# Fitting a nanobody to a Paraburkholderia recombinase

A phenylalanine projects from a helix of the target, with methionine and leucine side chains nearby and polar loops alongside. The target is a recombinase family protein from Paraburkholderia, possibly just one domain of it, and the binder is a 122-residue nanobody.

Target sequence: MATGKRIGYARVSTEEQHLDLQLAALEAYGCDRVYSDHGISGGRFDRPGLRAALAAARTGSTLVVWRLDRLGRSLSDLATLVGNLGQRGVRIVSLTESLDTGSASGRFTFHMLAALAEFERG

Starting nanobody: QVQLQESGGGSVQAGGSLTLSCAASGYTYRTLAIGWFRQAPGKENEGVAAIIIASGGTTYADSVKGRFTISRDNAKDTVYLRMNSLKPEDTAIYYCASLVVYPNSVGFTQYWGQGTQVTVSS

The predicted pose of the binder on its target:
């Protein structure tokens, strides 16, 4: 029986108007708690909602986002984040991409993205 | 939109070889990777091999490393999966898939072919 929870994360910039769509999708998925960041670009600066979501995600938890780009705009940062969460036993689900690191195909897709991120760094 | 057509499936005896082809059309410059996934009866979909379009870099599932080789025709949008030393457990429907990324994003879409059956008899 899983002790972790489904932890949702949502983010919009000041120019996006679809936070309610993200929250609705996260609620329909059945997230136990949802954290959000408002008025911040997809960069890494000043994302207290993401920090809170990551802190709430424990072994057995699932981190749920509407799209992968809610977690940032860098493939290398995403690959690092996913790897770290996997080592902690935290599964990641992205609803729009239908990606789930709890599945073999989802893990393989993340390996492809990580390889691309390494190439883009070089 | 991207359209994918697999061919080359069939039946072979264990130890044999088979080459699958994936012809793709409707590509945009945002196609990051093309790969192969497979699904055996009663098992989940799993990644097999992929090639990164920009770099030519390849990745393989551990279960097929050293036996399968993915390659791409430089002049065409065709990707090949050469399968050597086939085993009964390689029996599955093999799907070609392409990974297409949104600009300025880590978000992506996967397009799937219809699948081609590979049967390996002992």
């Amino acid at each position: 029986m899983a002790t972790g929870k489904r932890i949702g994360y949502a983010r919009v910039s000041t120019e996006e108007q679809h936070l309610d769509l993200q929250l609705a999708a996260l609620e329909a998925y059945g997230c136990d708690r949802v954290y959000s960041d408002h008025g911040i670009s997809g960069g890494r600066f000043d994302r207290p909602g993401l920090r809170a979501a990551l802190a709430a995600a424990r072994t057995g938890s699932t981190l749920v986002v509407w799209r992968l780009d809610r977690l940032g705009r860098s493939l290398s940062d995403l690959a690092t984040l996913v790897g770290n969460l996997g080592q902690r036993g935290v599964r990641i689900v992205s609803l729009t991409e239908s990606l789930d690191t709890g599945s073999a195909s989802g893990r393989f897709t993340f390996h492809m993205l990580a390889a691309l991120a390494e190439f883009e760094r070089g | 939109q991207v359209q994918l057509q697999e061919s080359g499936g069939g039946s072979v005896q264990a130890g044999g070889s088979l080459t699958l082809s994936c012809a793709a059309s409707g590509y945009t410059y945002r196609t990051l990777a093309i790969g192969w996934f497979r699904q055996a009866p009663g098992k989940e979909n799993e990644g097999v091999a992929a090639i990164i379009i920009a770099s030519g870099g390849t990745t393989y599932a551990d279960s097929v490393k050293g036996r399968f080789t993915i390659s791409r025709d430089n002049a065409k949008d065709t990707v090949y999966l050469r399968m050597n030393s086939l085993k009964p457990e390689d029996t599955a429907i093999y799907y070609c898939a392409s990974l297409v990324v949104y600009p300025n994003s880590v978000g992506f879409t996967q397009y799937w072919g219809q699948g081609t059956q590979v049967t390996v008899s002992s």

Every structure here is a prediction, and every verdict on binding is computed from those structures, not measured. Residues are numbered sequentially along each chain, not by an antibody scheme. Each candidate is built from and compared with the reference, the best design so far.

## Candidate 1

Q: What follows from changing F to L at position 108 and Q to L at position 110, both in CDR3?

A: Predicted affinity falls. Binder F108 lies among target L68, E97, L99, T109 and L113, while Q110 only grazes target T109 and M112. The candidate cannot be placed reliably on the target. Leucine may fill this largely hydrophobic pocket less well than a ring, though either change could be responsible.

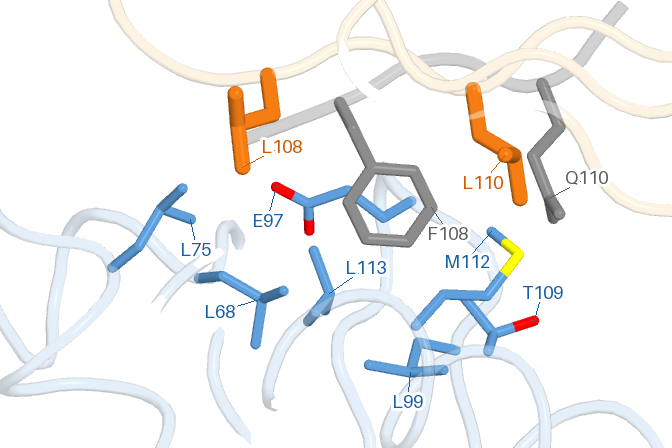
F to L at 108 and Q to L at 110 near target L68, L99, T109 and L113, with old side chains gray, new ones orange and target residues blue. Here and below, any dashes link polar atoms that lie close in one sampled model; some don't hold up in repeat predictions, and the text doesn't count them.

## Candidate 2

Q: How does CDR2 respond to A to N at position 54 and S to L at position 55?

A: The modelled interaction holds about level. Both original residues rest against target F119. L55 keeps that contact, N54 does not, and framework E44 stops packing against target A104. A larger hydrophobic neighbour for the ring brings no net benefit in this pairing.

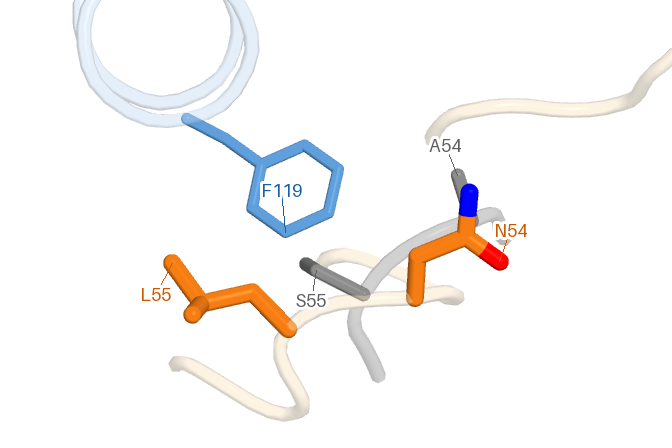
A to N at 54 and S to L at 55, beside target F119.

## Candidate 3

Q: What happens in CDR3 with N to G at position 104 and G to S at position 107?

A: Predicted affinity rises, and this becomes the reference. G107 only brushes target D69 and E97, whereas S107 hydrogen-bonds to target R67 and E97. Position 104 has no lasting contact before or after. A small hydroxyl plausibly suits these charged loop residues, although G104 may also help the loop bend.

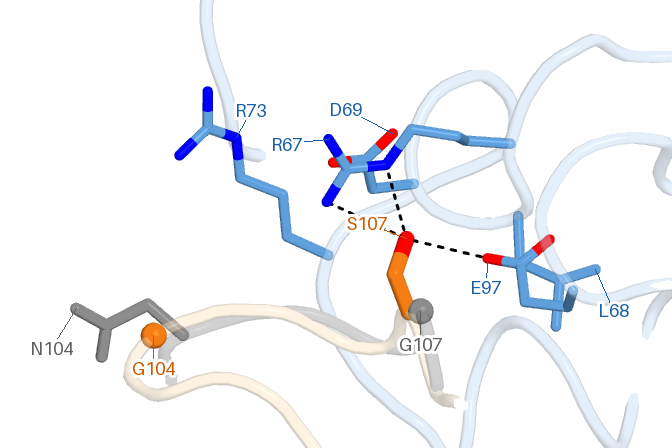
N to G at 104 and G to S at 107, with target R67, D69 and E97.

## Candidate 4

Q: What comes of A to N at position 54 in CDR2, with V to I at position 106 in CDR3?

A: The modelled interaction gets weaker. N54 stays against target F119. I106 keeps valine's contacts with target L68, D69, S74, L75 and L78 and adds G72 and R73. However, binder S107 loses its hydrogen bond to target R67, and framework F37 leaves target M112. The bulkier isoleucine may shift the binder, but its effect is not isolated.

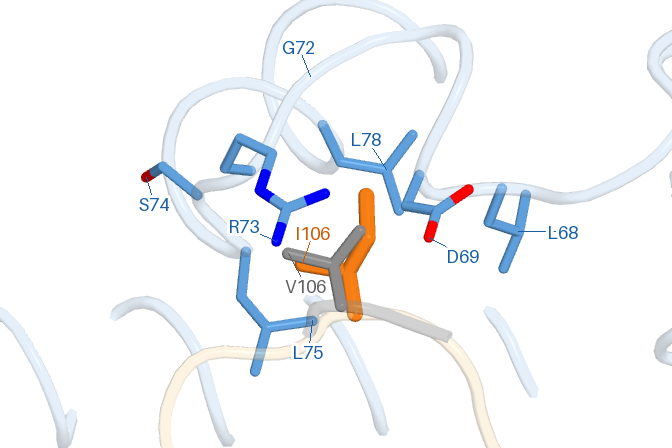
V to I at 106, with target L68, D69, G72, R73, S74, L75 and L78.

## Candidate 5

Q: How does CDR1 take L to D at position 32 and I to T at position 34?

A: Predicted affinity rises, so both changes enter the reference. D32 sits against target L116, as leucine does, and T34 gains a faint contact with target M112. Binder S107 now packs against target R67 instead of hydrogen-bonding to it. These contacts do not explain the gain, since aspartate is an unlikely partner for leucine, and neither change can be credited alone.

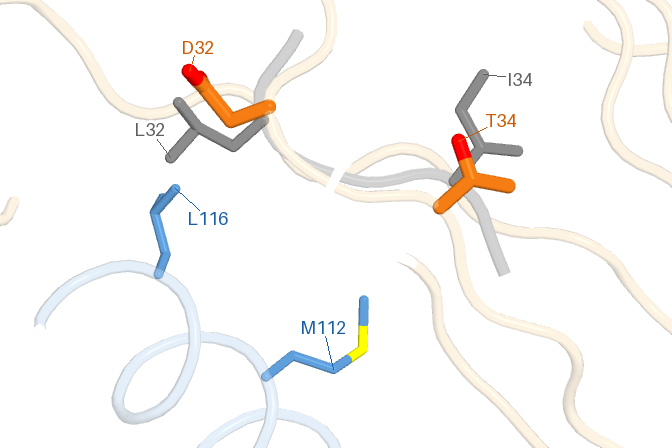
L to D at 32 and I to T at 34, with target M112 and L116.

## Candidate 6

Q: What is the effect of F to W at position 108 in CDR3?

A: Predicted affinity falls. Tryptophan meets the same target residues as phenylalanine: L68, E97, L99, T109 and L113. Its neighbour S107, however, loses contact with target R67. The larger ring finds no new partner and may push the loop out of place, suggesting that phenylalanine is closer to the pocket's size.

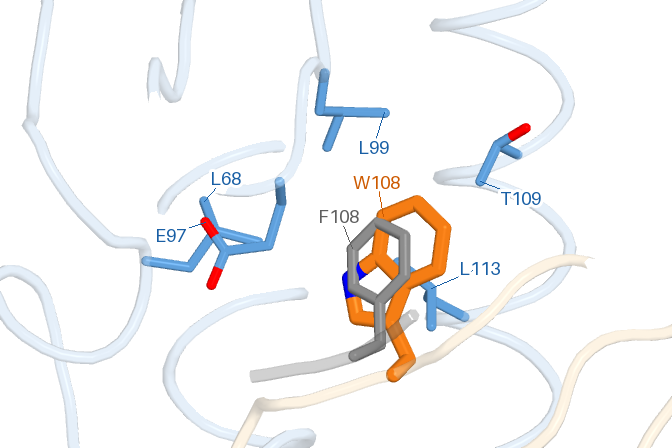
F to W at 108, among target L68, E97, L99, T109 and L113.

## Candidate 7

Q: What does I to L at position 52 do in CDR2?

A: Predicted affinity is essentially unchanged. Both side chains lie against target A115 and L116. They share size and hydrophobic character, and this stretch of helix seems indifferent to where they branch. The reference keeps I52.

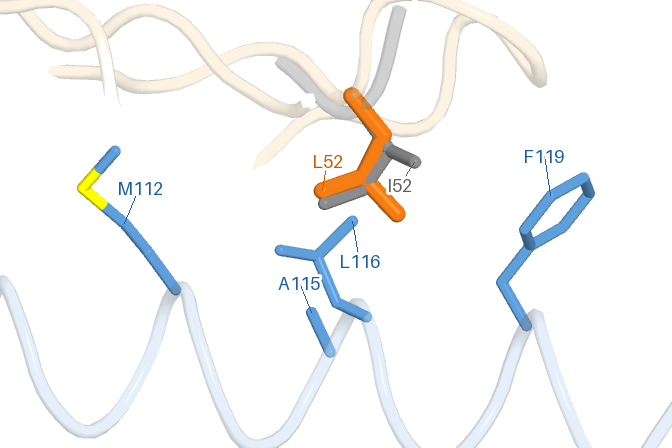
I to L at 52, with target M112, A115, L116 and F119.

## Candidate 8

Q: Where does G to A at position 104 in CDR3 lead?

A: The modelled interaction stays much the same. Glycine's faint contact with target R73 disappears. Binder V106 loses target L68 and L75, and S107 loses target R67, while binder L99 gains target L116. The loop appears to accommodate a methyl group by resettling, so glycine is probably not essential. G104 stays in the reference.

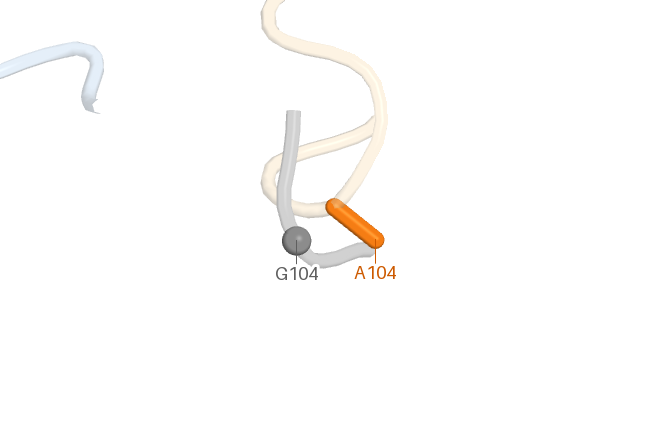
G to A at 104, with no target residue near enough to draw.

## Candidate 9

Q: What results from V to P at position 106 in CDR3?

A: The modelled interaction gets stronger, making this the reference. Proline keeps valine's contacts with target L68, D69, R73, S74, L75 and L78, and adds G72. I106 also reaches G72 in candidate 4, where predicted affinity falls, so that contact is an unconvincing explanation by itself. More likely, the compact ring fits this recess and steadies the CDR3 backbone.

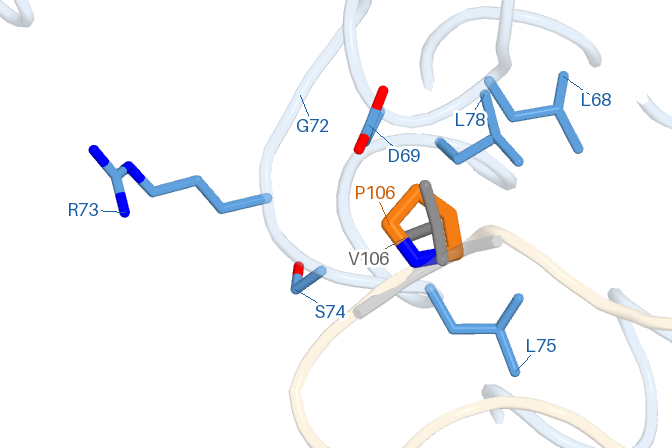
V to P at 106, with target L68, D69, G72, R73, S74, L75 and L78.

## Candidate 10

Q: What about I to L at position 52 in CDR2, together with V to L at position 101 in CDR3?

A: Predicted affinity holds steady. L52 keeps target A115 and L116, and L101 touches target L116 just as valine does. Framework F37 loses target M112. The helix apparently accepts either aliphatic side chain at each position, with no net reward for the extra carbon at 101.

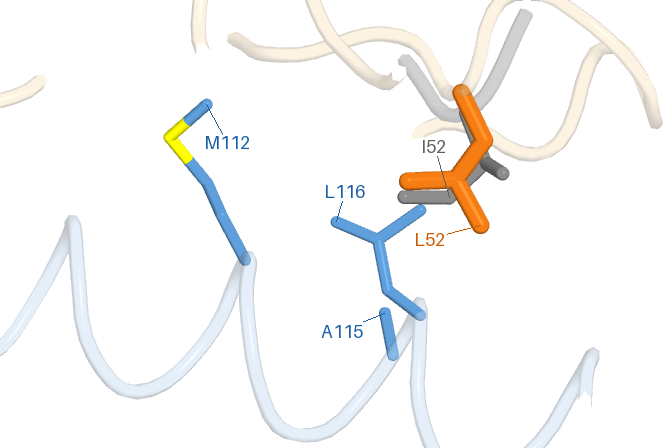
I to L at 52, beside target M112, A115 and L116.

## Candidate 11

Q: How does CDR3 fare with V to S at position 101 and P to R at position 106?

A: Predicted affinity falls sharply. In the reference, V101 covers target L116, and P106 nestles by the target's G72–S74 loop and its L68, L75 and L78. The candidate has no dependable pose. Serine offers less hydrophobic surface, and arginine would bring a long, positive side chain near target R73; either or both could do the damage.

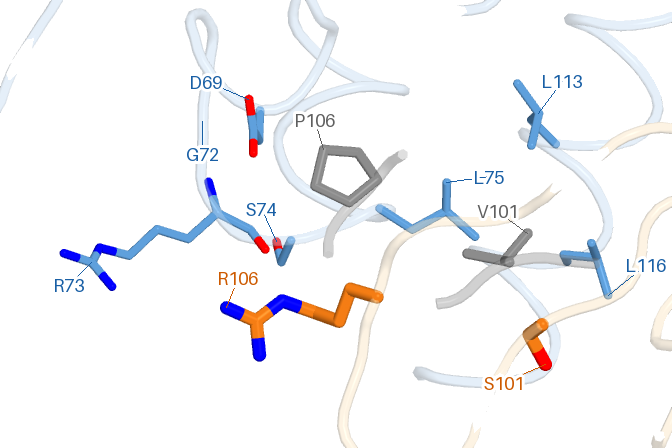
V to S at 101 and P to R at 106, laid onto the reference pose near target D69, R73, L75 and L116.

## Candidate 12

Q: What follows from R to S at position 30 in CDR1?

A: The modelled interaction is about as strong as before. Neither residue makes a consistent contact with the target, which probably explains why removing a long, charged side chain matters so little. R30 stays.

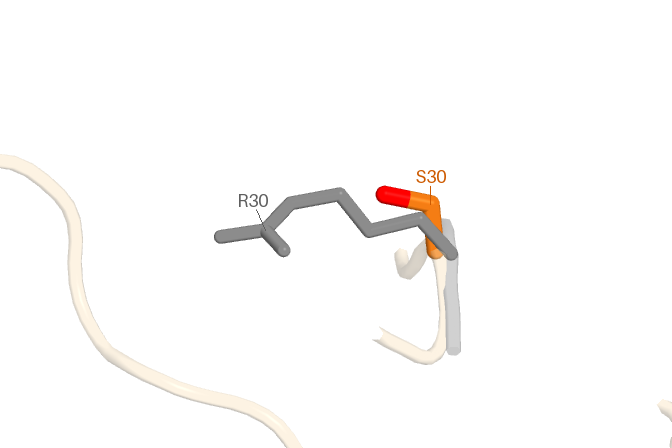
R to S at 30, with no target residue near enough to draw.

## Candidate 13

Q: What happens with F to R at position 108 and Q to N at position 110, both in CDR3?

A: The modelled interaction gets much weaker. In the reference, binder F108 fills the pocket lined by target L68, L99 and L113, while Q110 merely skims target T109. No trustworthy pose emerges for the candidate. Burying a charge among leucines is the likelier problem, even with target E97 nearby, though N110 is not tested alone.

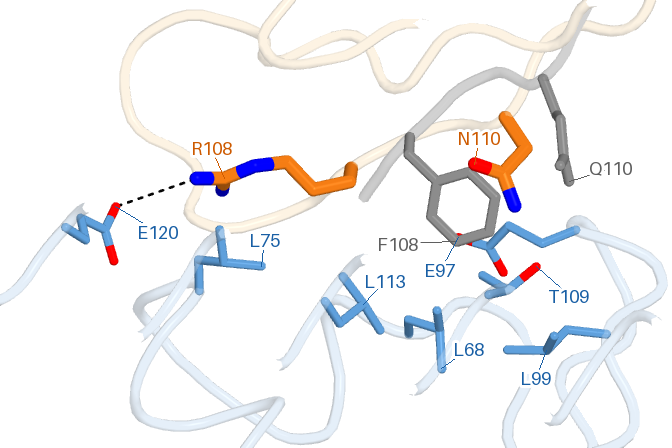
F to R at 108 and Q to N at 110, with target L68, E97, L99, T109 and L113.

## Candidate 14

Q: What does I to L at position 52 in CDR2 do alone, now that the reference carries P106?

A: Predicted affinity again stays level. Leucine takes over isoleucine's contacts with target A115 and L116, supporting the view that the two are interchangeable here.

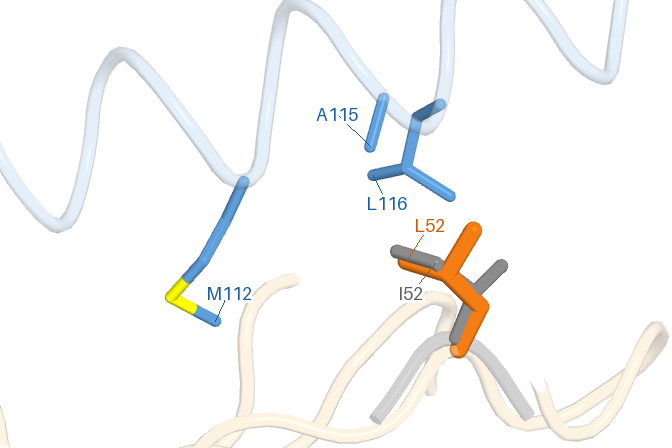
I to L at 52, with target M112, A115 and L116.

## Candidate 15

Q: What comes of T to N at position 59 in CDR2?

A: There is no clear shift in predicted affinity. T59 lightly touches target F108, and N59 brushes target H111 and A115 as well. Such glancing contacts probably bury too little surface to matter, and T59 stays.

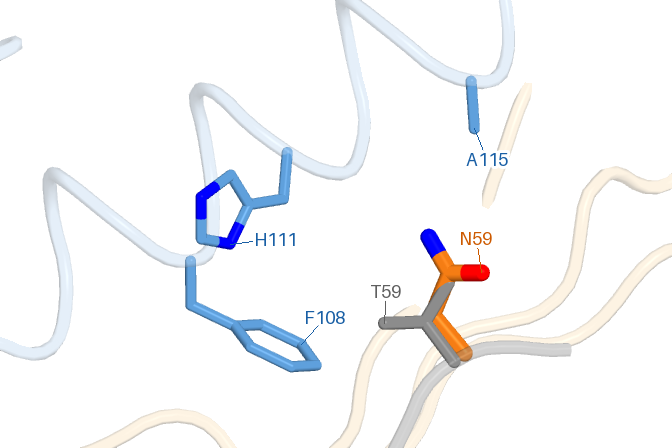
T to N at 59, near target F108, H111 and A115.

## The resulting design

Candidate 9 is the best overall. It carries L to D at position 32, I to T at 34, N to G at 104, V to P at 106 and G to S at 107. Its predicted affinity is far above that of the start, although the modelled interface is only moderately confident.

Final nanobody: QVQLQESGGGSVQAGGSLTLSCAASGYTYRTDATGWFRQAPGKENEGVAAIIIASGGTTYADSVKGRFTISRDNAKDTVYLRMNSLKPEDTAIYYCASLVVYPGSPSFTQYWGQGTQVTVSS

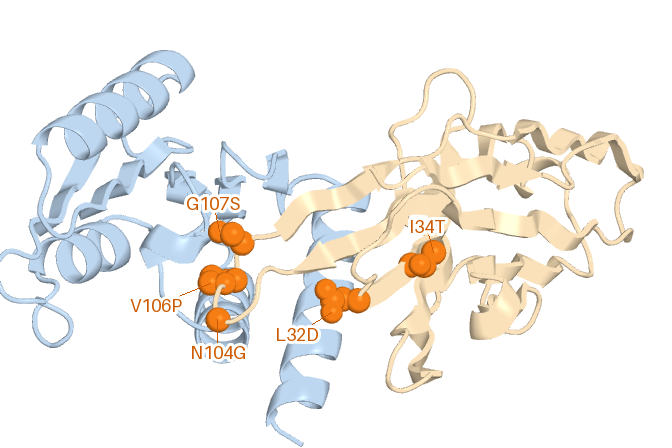
The whole final complex, with the target pale blue, the binder pale orange and side chains that differ from the start as orange spheres.

## What this target wants

The predictions favor a closely fitted CDR3: proline at 106 in the recess by target L68, L75 and L78, serine at 107 hydrogen-bonding to target E97, and phenylalanine at 108 against target L68, L99 and L113.

Along the target's helix, the models retain broad hydrophobic cover. Binder F37 and A50 meet target F108 and M112, and binder L99 meets target M112 and L113. Isoleucine or leucine at 52 and valine or leucine at 101 lie against target L116. Framework E44 and N45 add hydrogen bonds to the backbone of target A104 and S105. D32 and T34 are favored as a pair, for unclear reasons, while the changes tried at 30 and 59, and the pair at 54 and 55, offer no predicted gain.

The predictions argue against tryptophan at binder position 108. Less directly, because each comes with a second change, they also disfavor leucine or arginine at 108, isoleucine or arginine at 106, and serine at 101.